Interviewer: The target is the carbon storage regulator from Pirellula sp. SH-Sr6A: MQDFQSPQHGGGVMLSLRRRVGQSIILVADEIRINLRLICRNGDEVLLQVSAVDDSAAGDGEIAAVVKRVRKESFLLKIGKIDVTIWVVNFNDQGVLLSFDAPPEVVIYRREITRSVAAGGSNGSSS

The starting binder is a nanobody, with both chains numbered sequentially: QVQLQESGGGLVQAGGSLRLSCAASGNTRGIKDYGWYRQAPGKEREFVAAILVGNVKVYADSVKGRFTISRDNAKNTVYLQMNSLKPEDTAVYYCASDAGKYWGQGTQVTVSS

Here is the predicted structure of the unmutated complex.
């Protein structure tokens, strides 16, 4: 019984998601779609790639932020007037735990789970 | 080919400000992002800030609240406004585009205590 489930509705509660190398998280706010991809980890370091998701190509225009910490480190993503703080919480054998401090209008989900409705709670079809 | 040229570095007292510029030339139509990186002597190059499609901005912990990235597409120029500078900000600052495919030559920033 290893199902970790957090509420996936915005606002009030920090969302935490664990990702392995090569996996992505999508953030959507103000008509902008951000792809946050875990590129590599080396000891206590992670390399995260942040890009705007473009219809033409994945990985296009990506910027890598290097975080050399086990926990409590963050970086700031600004989307217009919206601030999202992304924390690197911990690392284990199943990946890197990331936490998101974001206002409720920011939709955050694992890339492999397509979110098609702003209301949340719906698991998207496979993609 | 794209060429990137940084300018605006120099010597400044702690607490001061500098504005770096990065002028892009060549075939710039396809550039979708710009970033600033820095490297202090004896250290690895580290991420500072980036500006992406849709005017999305990313900042490292160490510079958030003090540095602001912006761009002027008409001039093919990206800026890094650096306020409240600290001696720890001393480094060569590099402009990069297309996720590090193109790099400038760097500009020295020295912050004295």
């Amino acid at each position: 019984m290893q199902d970790f489930q957090s509420p996936q509705h915005g606002g009030g509660v920090m969302l935490s998601l664990r990702r392995r190398v090569g996996q992505s998280i999508i953030l959507v706010a103000d008509e902008i779609r951000i792809n946050l991809r875990l590129i590599c980890r080396n000891g206590d370091e992670v390399l995260l790639q942040v890009s705007a998701v473009d219809d033409s190509a994945a990985g296009d225009g990506e910027i890598a932020a290097v975080v050399k910490r086990v926990r409590k480190e963050s970086f700031l993503l600004k989307i217009g007037k919206i601030d999202v703080t992304i924390w690197v919480v911990n690392f284990n054998d199943q990946g890197v735990l990331l936490s998101f401090d974001a206002p409720p209008e920011v939709v955050i989900y694992r890339r492999e789970i397509t979110r098609s409705v702003a209301a949340g709670g719906s698991n998207g079809s496979s993609s | 080919q794209v060429q990137l040229q940084e300018s605006g570095g120099g010597l400044v007292q702690a607490g001061g400000s500098l504005r770096l510029s990065c002028a892009a030339s060549g075939n710039t139509r396809g550039i979708k992002d710009y970033g600033w990186y820095r490297q202090a002597p004896g250290k690895e190059r580290e991420f500072v800030a980036a500006i992406l499609v849709g005017n999305v901005k990313v900042y490292a912990d160490s510079v958030k609240g003090r540095f602001t990235i912006s761009r002027d597409n008409a001039k093919n120029t990206v800026y890094l406004q650096m306020n409240s500078l600290k001696p720890e900000d001393t480094a060569v600052y590099y402009c990069a585009s297309d996720a590090g495919k193109y790099w400038g030559q760097g500009t020295q920033v020295t912050v004295s205590s």

How does it sit?

Designer: Its CDR2 runs alongside a target strand, with binder Lys57 and Tyr59 making backbone hydrogen bonds to target Lys78 and Leu76. Binder Leu52, Val56 and Val58 rest on a largely hydrophobic surface that includes target Ile34, Val50, Phe75, Leu77 and Ile79. All structures and binding effects here come from prediction, not laboratory measurement.

Interviewer: How do the binder mutations L52D, K57R and V58T together change binding?

Designer: They are predicted to erode it severely, leaving no reliable pose. Leu52 lay against target Val50 and Ser51, and Val58 against target Phe75. Charge and polarity probably suit that surface poorly, though the three effects can't be separated.

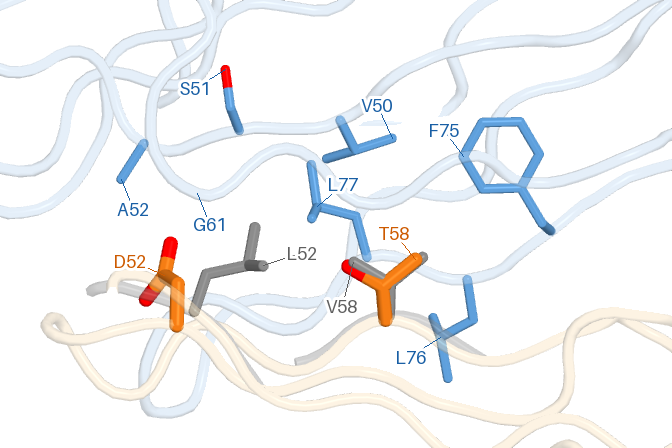
L52D and V58T overlaid on the earlier pose near target Val50, Ser51 and Phe75, with old side chains gray, new ones orange and target residues blue. Here and below, any dashes link polar atoms that lie close in one sampled model; a bond that most other predictions lack is treated as absent in the text.

Interviewer: Y59P: keep or toss?

Designer: Toss; predicted binding is far worse, with no dependable placement. Tyr59 touched target Leu76 and Lys78 and bonded to the Leu76 backbone. Proline lacks both the aromatic ring and the amide hydrogen, so it probably disrupts the strand pairing.

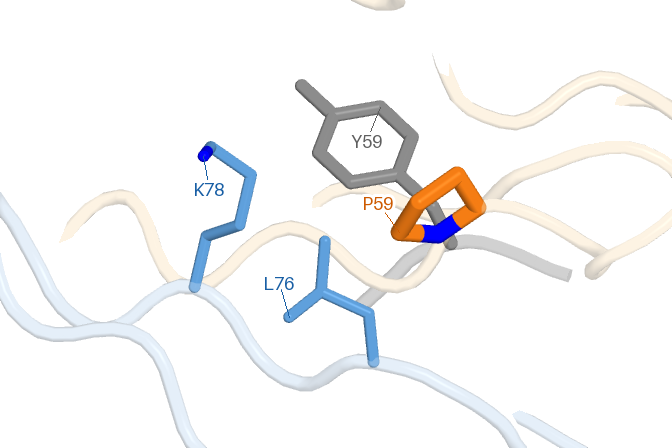
Y59P beside target Leu76 and Lys78.

Interviewer: After V58F, how well does this candidate bind?

Designer: Less well than before, by prediction. Valine touched target Phe75, while phenylalanine also reaches Val50 and Leu77. More contact needn't mean better fit, and the ring may be too bulky here.

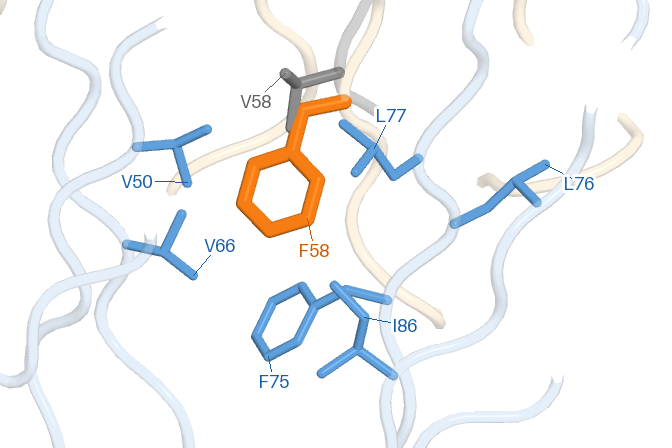
V58F among target Val50, Phe75 and Leu77.

Interviewer: Tighter or looser after Y34I?

Designer: Tighter, as modelled, so this becomes the incumbent, our best design so far. Neither side chain at this CDR1 position holds a steady target contact, and binder Leu52 loses target Ser51. The contacts don't explain the gain.

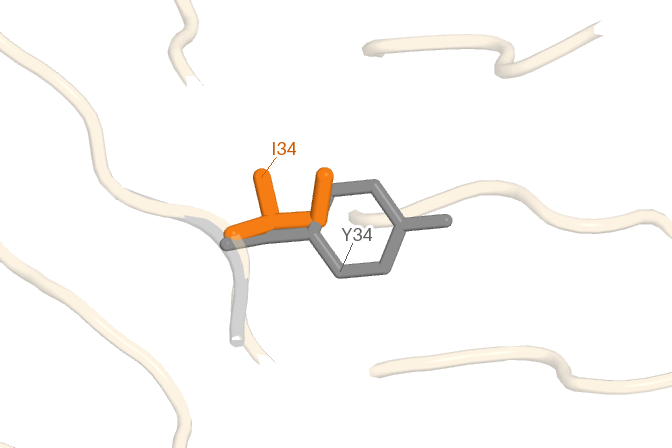
Y34I with the old binder overlaid on the new pose, and no target residue close enough to draw.

Interviewer: Is L52R with V53T and K57Q an improvement or a regression?

Designer: A large predicted regression. Leu52 nestled against target Val50, Ala52 and Ala65, whereas arginine meets Ile63 instead. Thr53 loses valine's contacts with target Ala52 and Val53, while Gln57 keeps its backbone bond. Losing hydrophobic contact in CDR2 is a plausible cause.

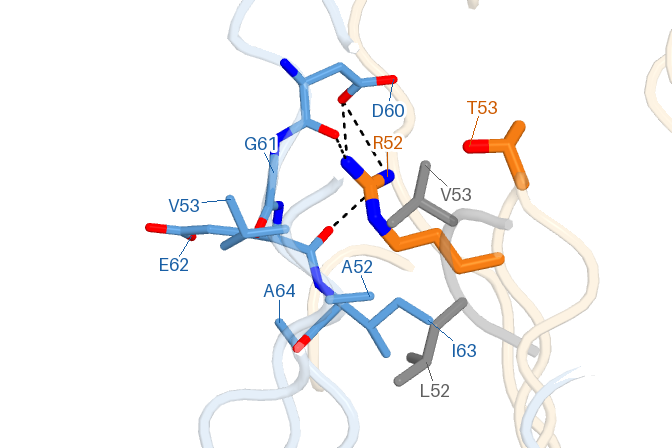
L52R and V53T near target Ala52, Val53 and Ile63.

Interviewer: After G54Y, V58I and A99G, does it bind more or less avidly?

Designer: More avidly, the prediction suggests, and all three enter the incumbent. Gly54 only grazed the target, but tyrosine covers target Ile32, Val53 and Asp54 and hydrogen-bonds to the Asp54 backbone. Ile58 keeps target Phe75 and trades Leu77 for Val50. In CDR3, Gly99 replaces alanine's touch on target Ala64 with a backbone bond. Binder Asp61 also gains a salt bridge to target Arg69. This candidate alone can't apportion the credit.

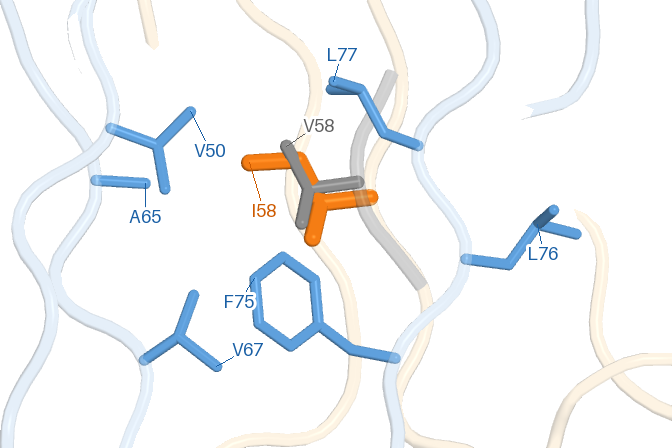
V58I among target Val50, Val67 and Phe75.

Interviewer: What do D33K, K57W and I58G do to binding?

Designer: They sharply weaken it in the prediction, and no trustworthy pose emerges. Asp33 touched target Ile63, and Lys57 paired with target Lys78. Glycine strips away the side chain that met target Val50 and Phe75, a likely cost, though the charge reversal or tryptophan could contribute.

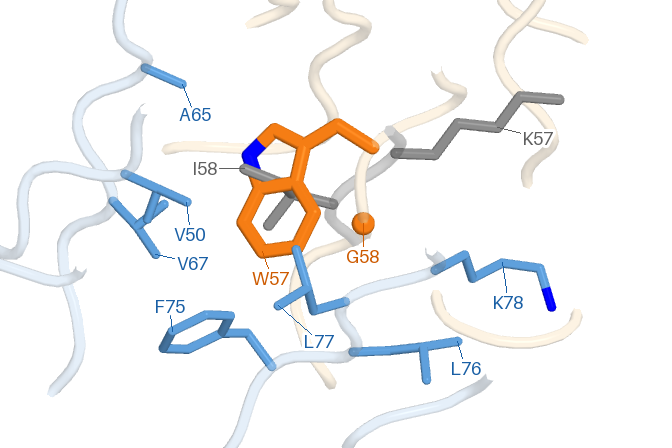
I58G and K57W overlaid on the earlier pose near target Val50, Phe75 and Lys78.

Interviewer: Keep or toss the reversion I34Y?

Designer: Either; predicted binding is about the same, so Ile34 stays. Again neither residue steadily touches the target. Isoleucine's earlier advantage doesn't recur in this background, which argues against a firm preference.

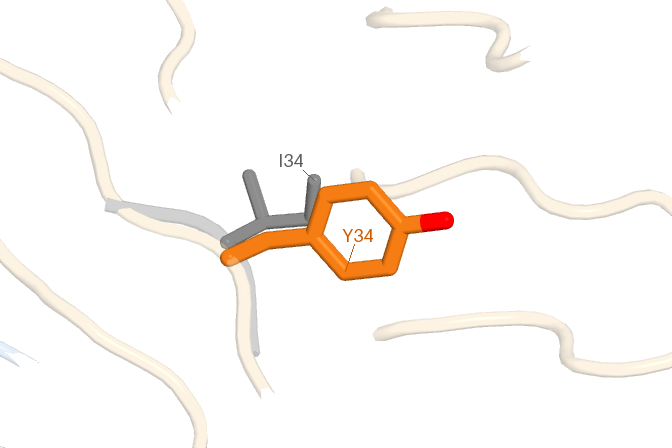
I34Y, with no target residue close enough to draw.

Interviewer: How well does it bind with D33F, Y54D and I58L?

Designer: Less well than the incumbent, it is predicted. Asp54 loses all of tyrosine's contacts, Phe33 shifts from target Ile63 to Ala64 and Ala65, and Leu58 adds target Leu77. The salt bridge to target Arg69 also goes. I suspect the missing tyrosine, especially with aspartate placed near the target's own Asp54, but that mutation isn't isolated.

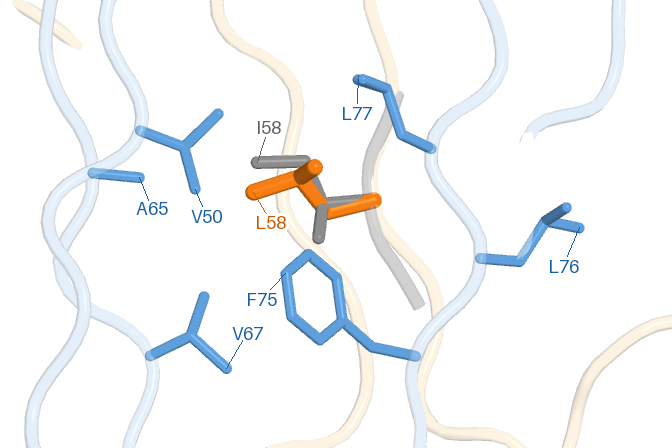
I58L among target Val50, Phe75 and Leu77.

Interviewer: Tighter or looser with K57Q alone?

Designer: Neither, really, as computed, so Lys57 stays. Glutamine keeps the backbone bond to target Lys78, which needs no particular side chain, although binder Tyr54 loses some contact. That points to L52R or V53T as the trouble in the earlier combination.

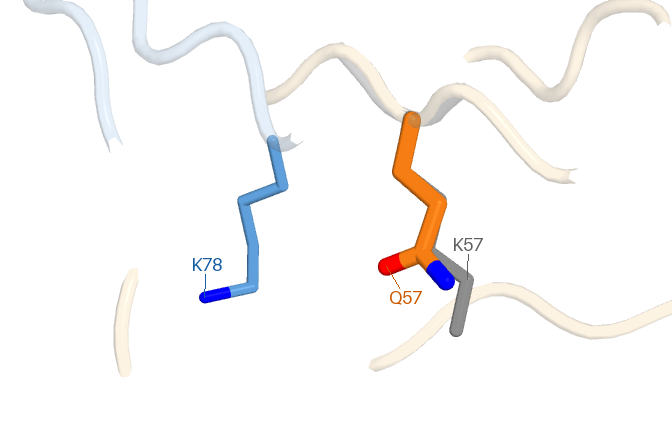
K57Q beside target Lys78.

Interviewer: Are K32Y, V56N and I58T together an improvement or a regression?

Designer: A steep predicted regression, without a credible pose. Lys32 had no steady contact, but Val56 met target Ile34 and Ile79, and Ile58 met target Val50 and Phe75. Making both hydrophobic residues polar is the likelier cause.

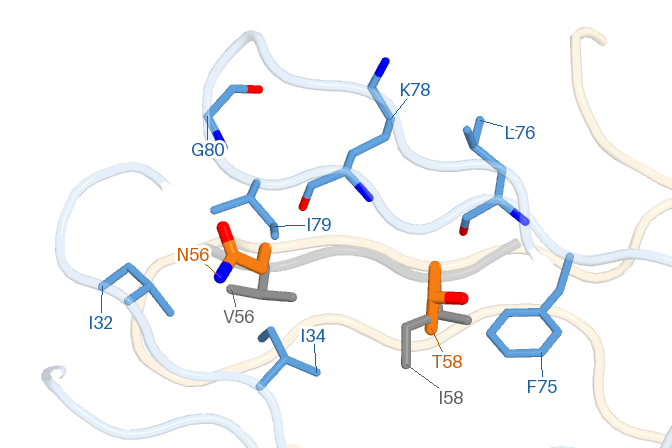
V56N and I58T overlaid on the earlier pose near target Ile34, Phe75 and Ile79.

Interviewer: More or less avid after V56R?

Designer: Far less avid in the prediction, which finds no convincing arrangement. This single mutation puts a long, charged side chain where valine lay against target Ile34 and Ile79. I infer that the spot needs something compact and nonpolar.

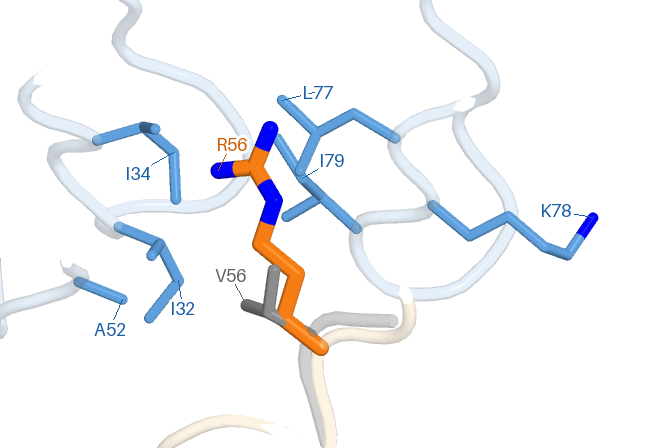
V56R overlaid on the earlier pose near target Ile32, Ile34 and Ile79.

Interviewer: How do K57L, D98A and G99A affect binding?

Designer: They leave predicted binding about as is, and the incumbent stands. Leu57 keeps the backbone bond and adds contact with target Lys78. Ala98 loses aspartate's faint touch on target Ile63 and Ala64, Ala99 loses the bond to Ala64, and the salt bridge to target Arg69 disappears. Those contacts may be dispensable, or the changes may offset one another.

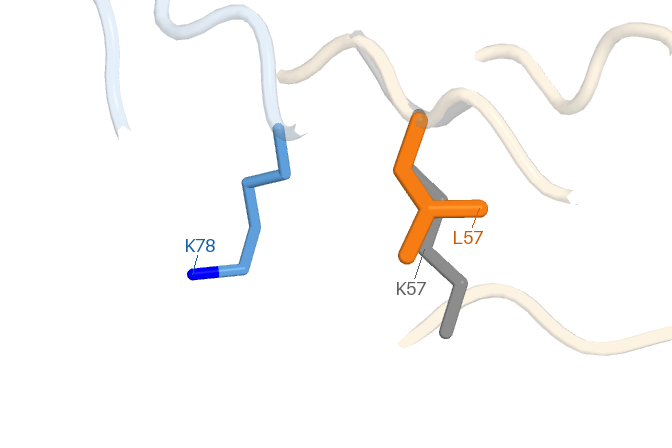
K57L beside target Lys78.

Interviewer: V53P: keep or toss?

Designer: Keep; predicted binding improves, making this the incumbent. Proline only brushes target Ala52, where valine sat against it, but binder Tyr54 now reaches that residue. Proline may hold the CDR2 turn in a shape that presents the tyrosine well.

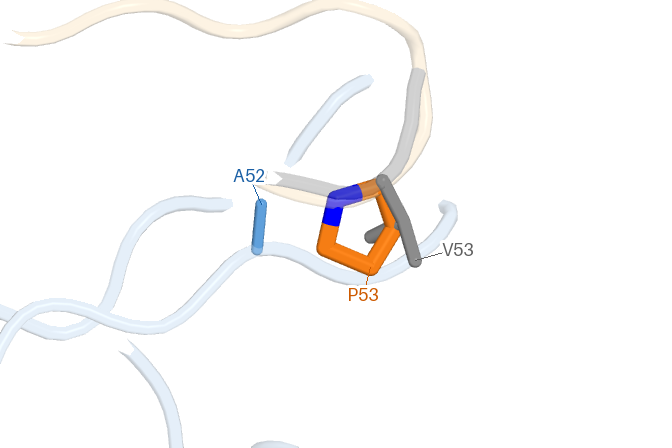
V53P beside target Ala52.

Interviewer: How well does it bind after G99A alone?

Designer: About as well as before, by prediction, so Gly99 stays. Alanine keeps the backbone bond to target Ala64 this time, suggesting that either small residue serves.

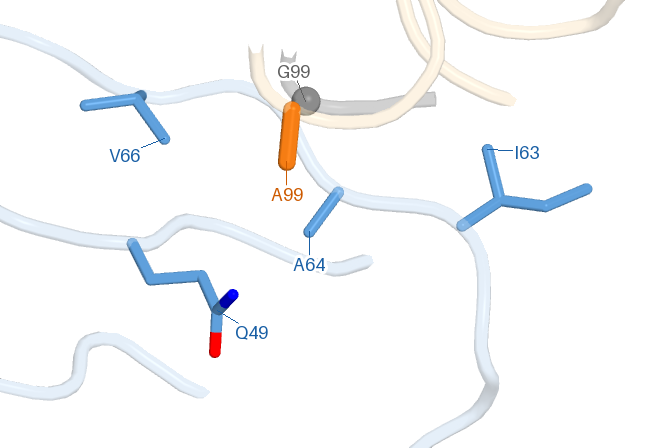
G99A near target Ile63, Ala64 and Val66.

Interviewer: Tighter or looser after I58V?

Designer: Looser, as modelled, so Ile58 stays. Isoleucine spans target Val50, Val67 and Phe75, while valine reaches only Phe75. Contacts with target Ser51, Lys68 and Arg69 are lost elsewhere. Isoleucine's extra carbon seems to fill the space without phenylalanine's bulk.

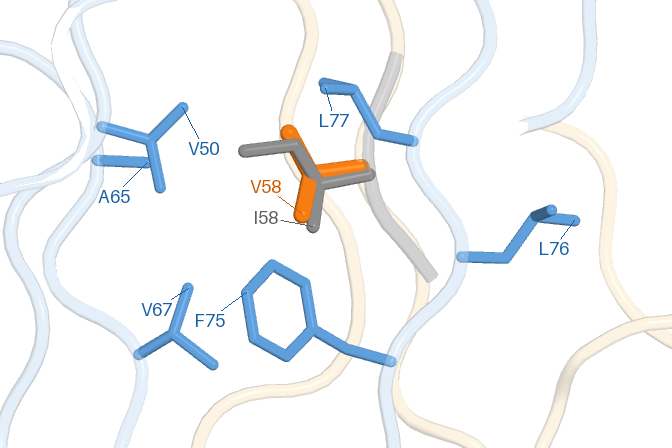
I58V among target Val50, Val67 and Phe75.

Interviewer: Which design comes out best overall?

Designer: The one carrying Y34I, V53P, G54Y, V58I and A99G: QVQLQESGGGLVQAGGSLRLSCAASGNTRGIKDIGWYRQAPGKEREFVAAILPYNVKIYADSVKGRFTISRDNAKNTVYLQMNSLKPEDTAVYYCASDGGKYWGQGTQVTVSS

It is predicted to bind far better than the start, with a confidently modelled interface.

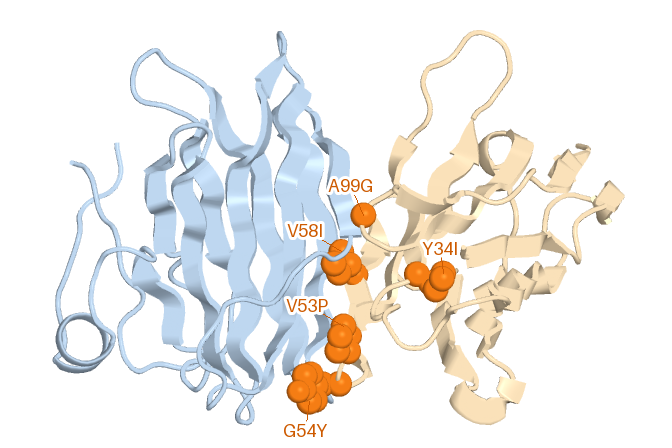
The final complex, with the target pale blue, the binder pale orange and side chains that differ from the start as orange spheres.

Interviewer: What does this target want from a binder?

Designer: The predictions favor a CDR2 that pairs with the target backbone at Leu76 and Lys78, through binder Tyr59 and position 57, and covers the neighboring hydrophobic surface. That means leucine at binder position 52, valine at 56 and isoleucine at 58. Proline at 53 helps, and tyrosine at 54 looks useful, though it never changes alone. Binder Asp61 adds polar contacts with target Ser74 and Arg69, while binder positions 34, 57 and 99 allow some choice.

The predictions disfavor proline at binder position 59, arginine at 56, and valine or phenylalanine in place of Ile58. On the evidence of combined mutations, they also argue against charged or polar side chains at 52, 56 and 58.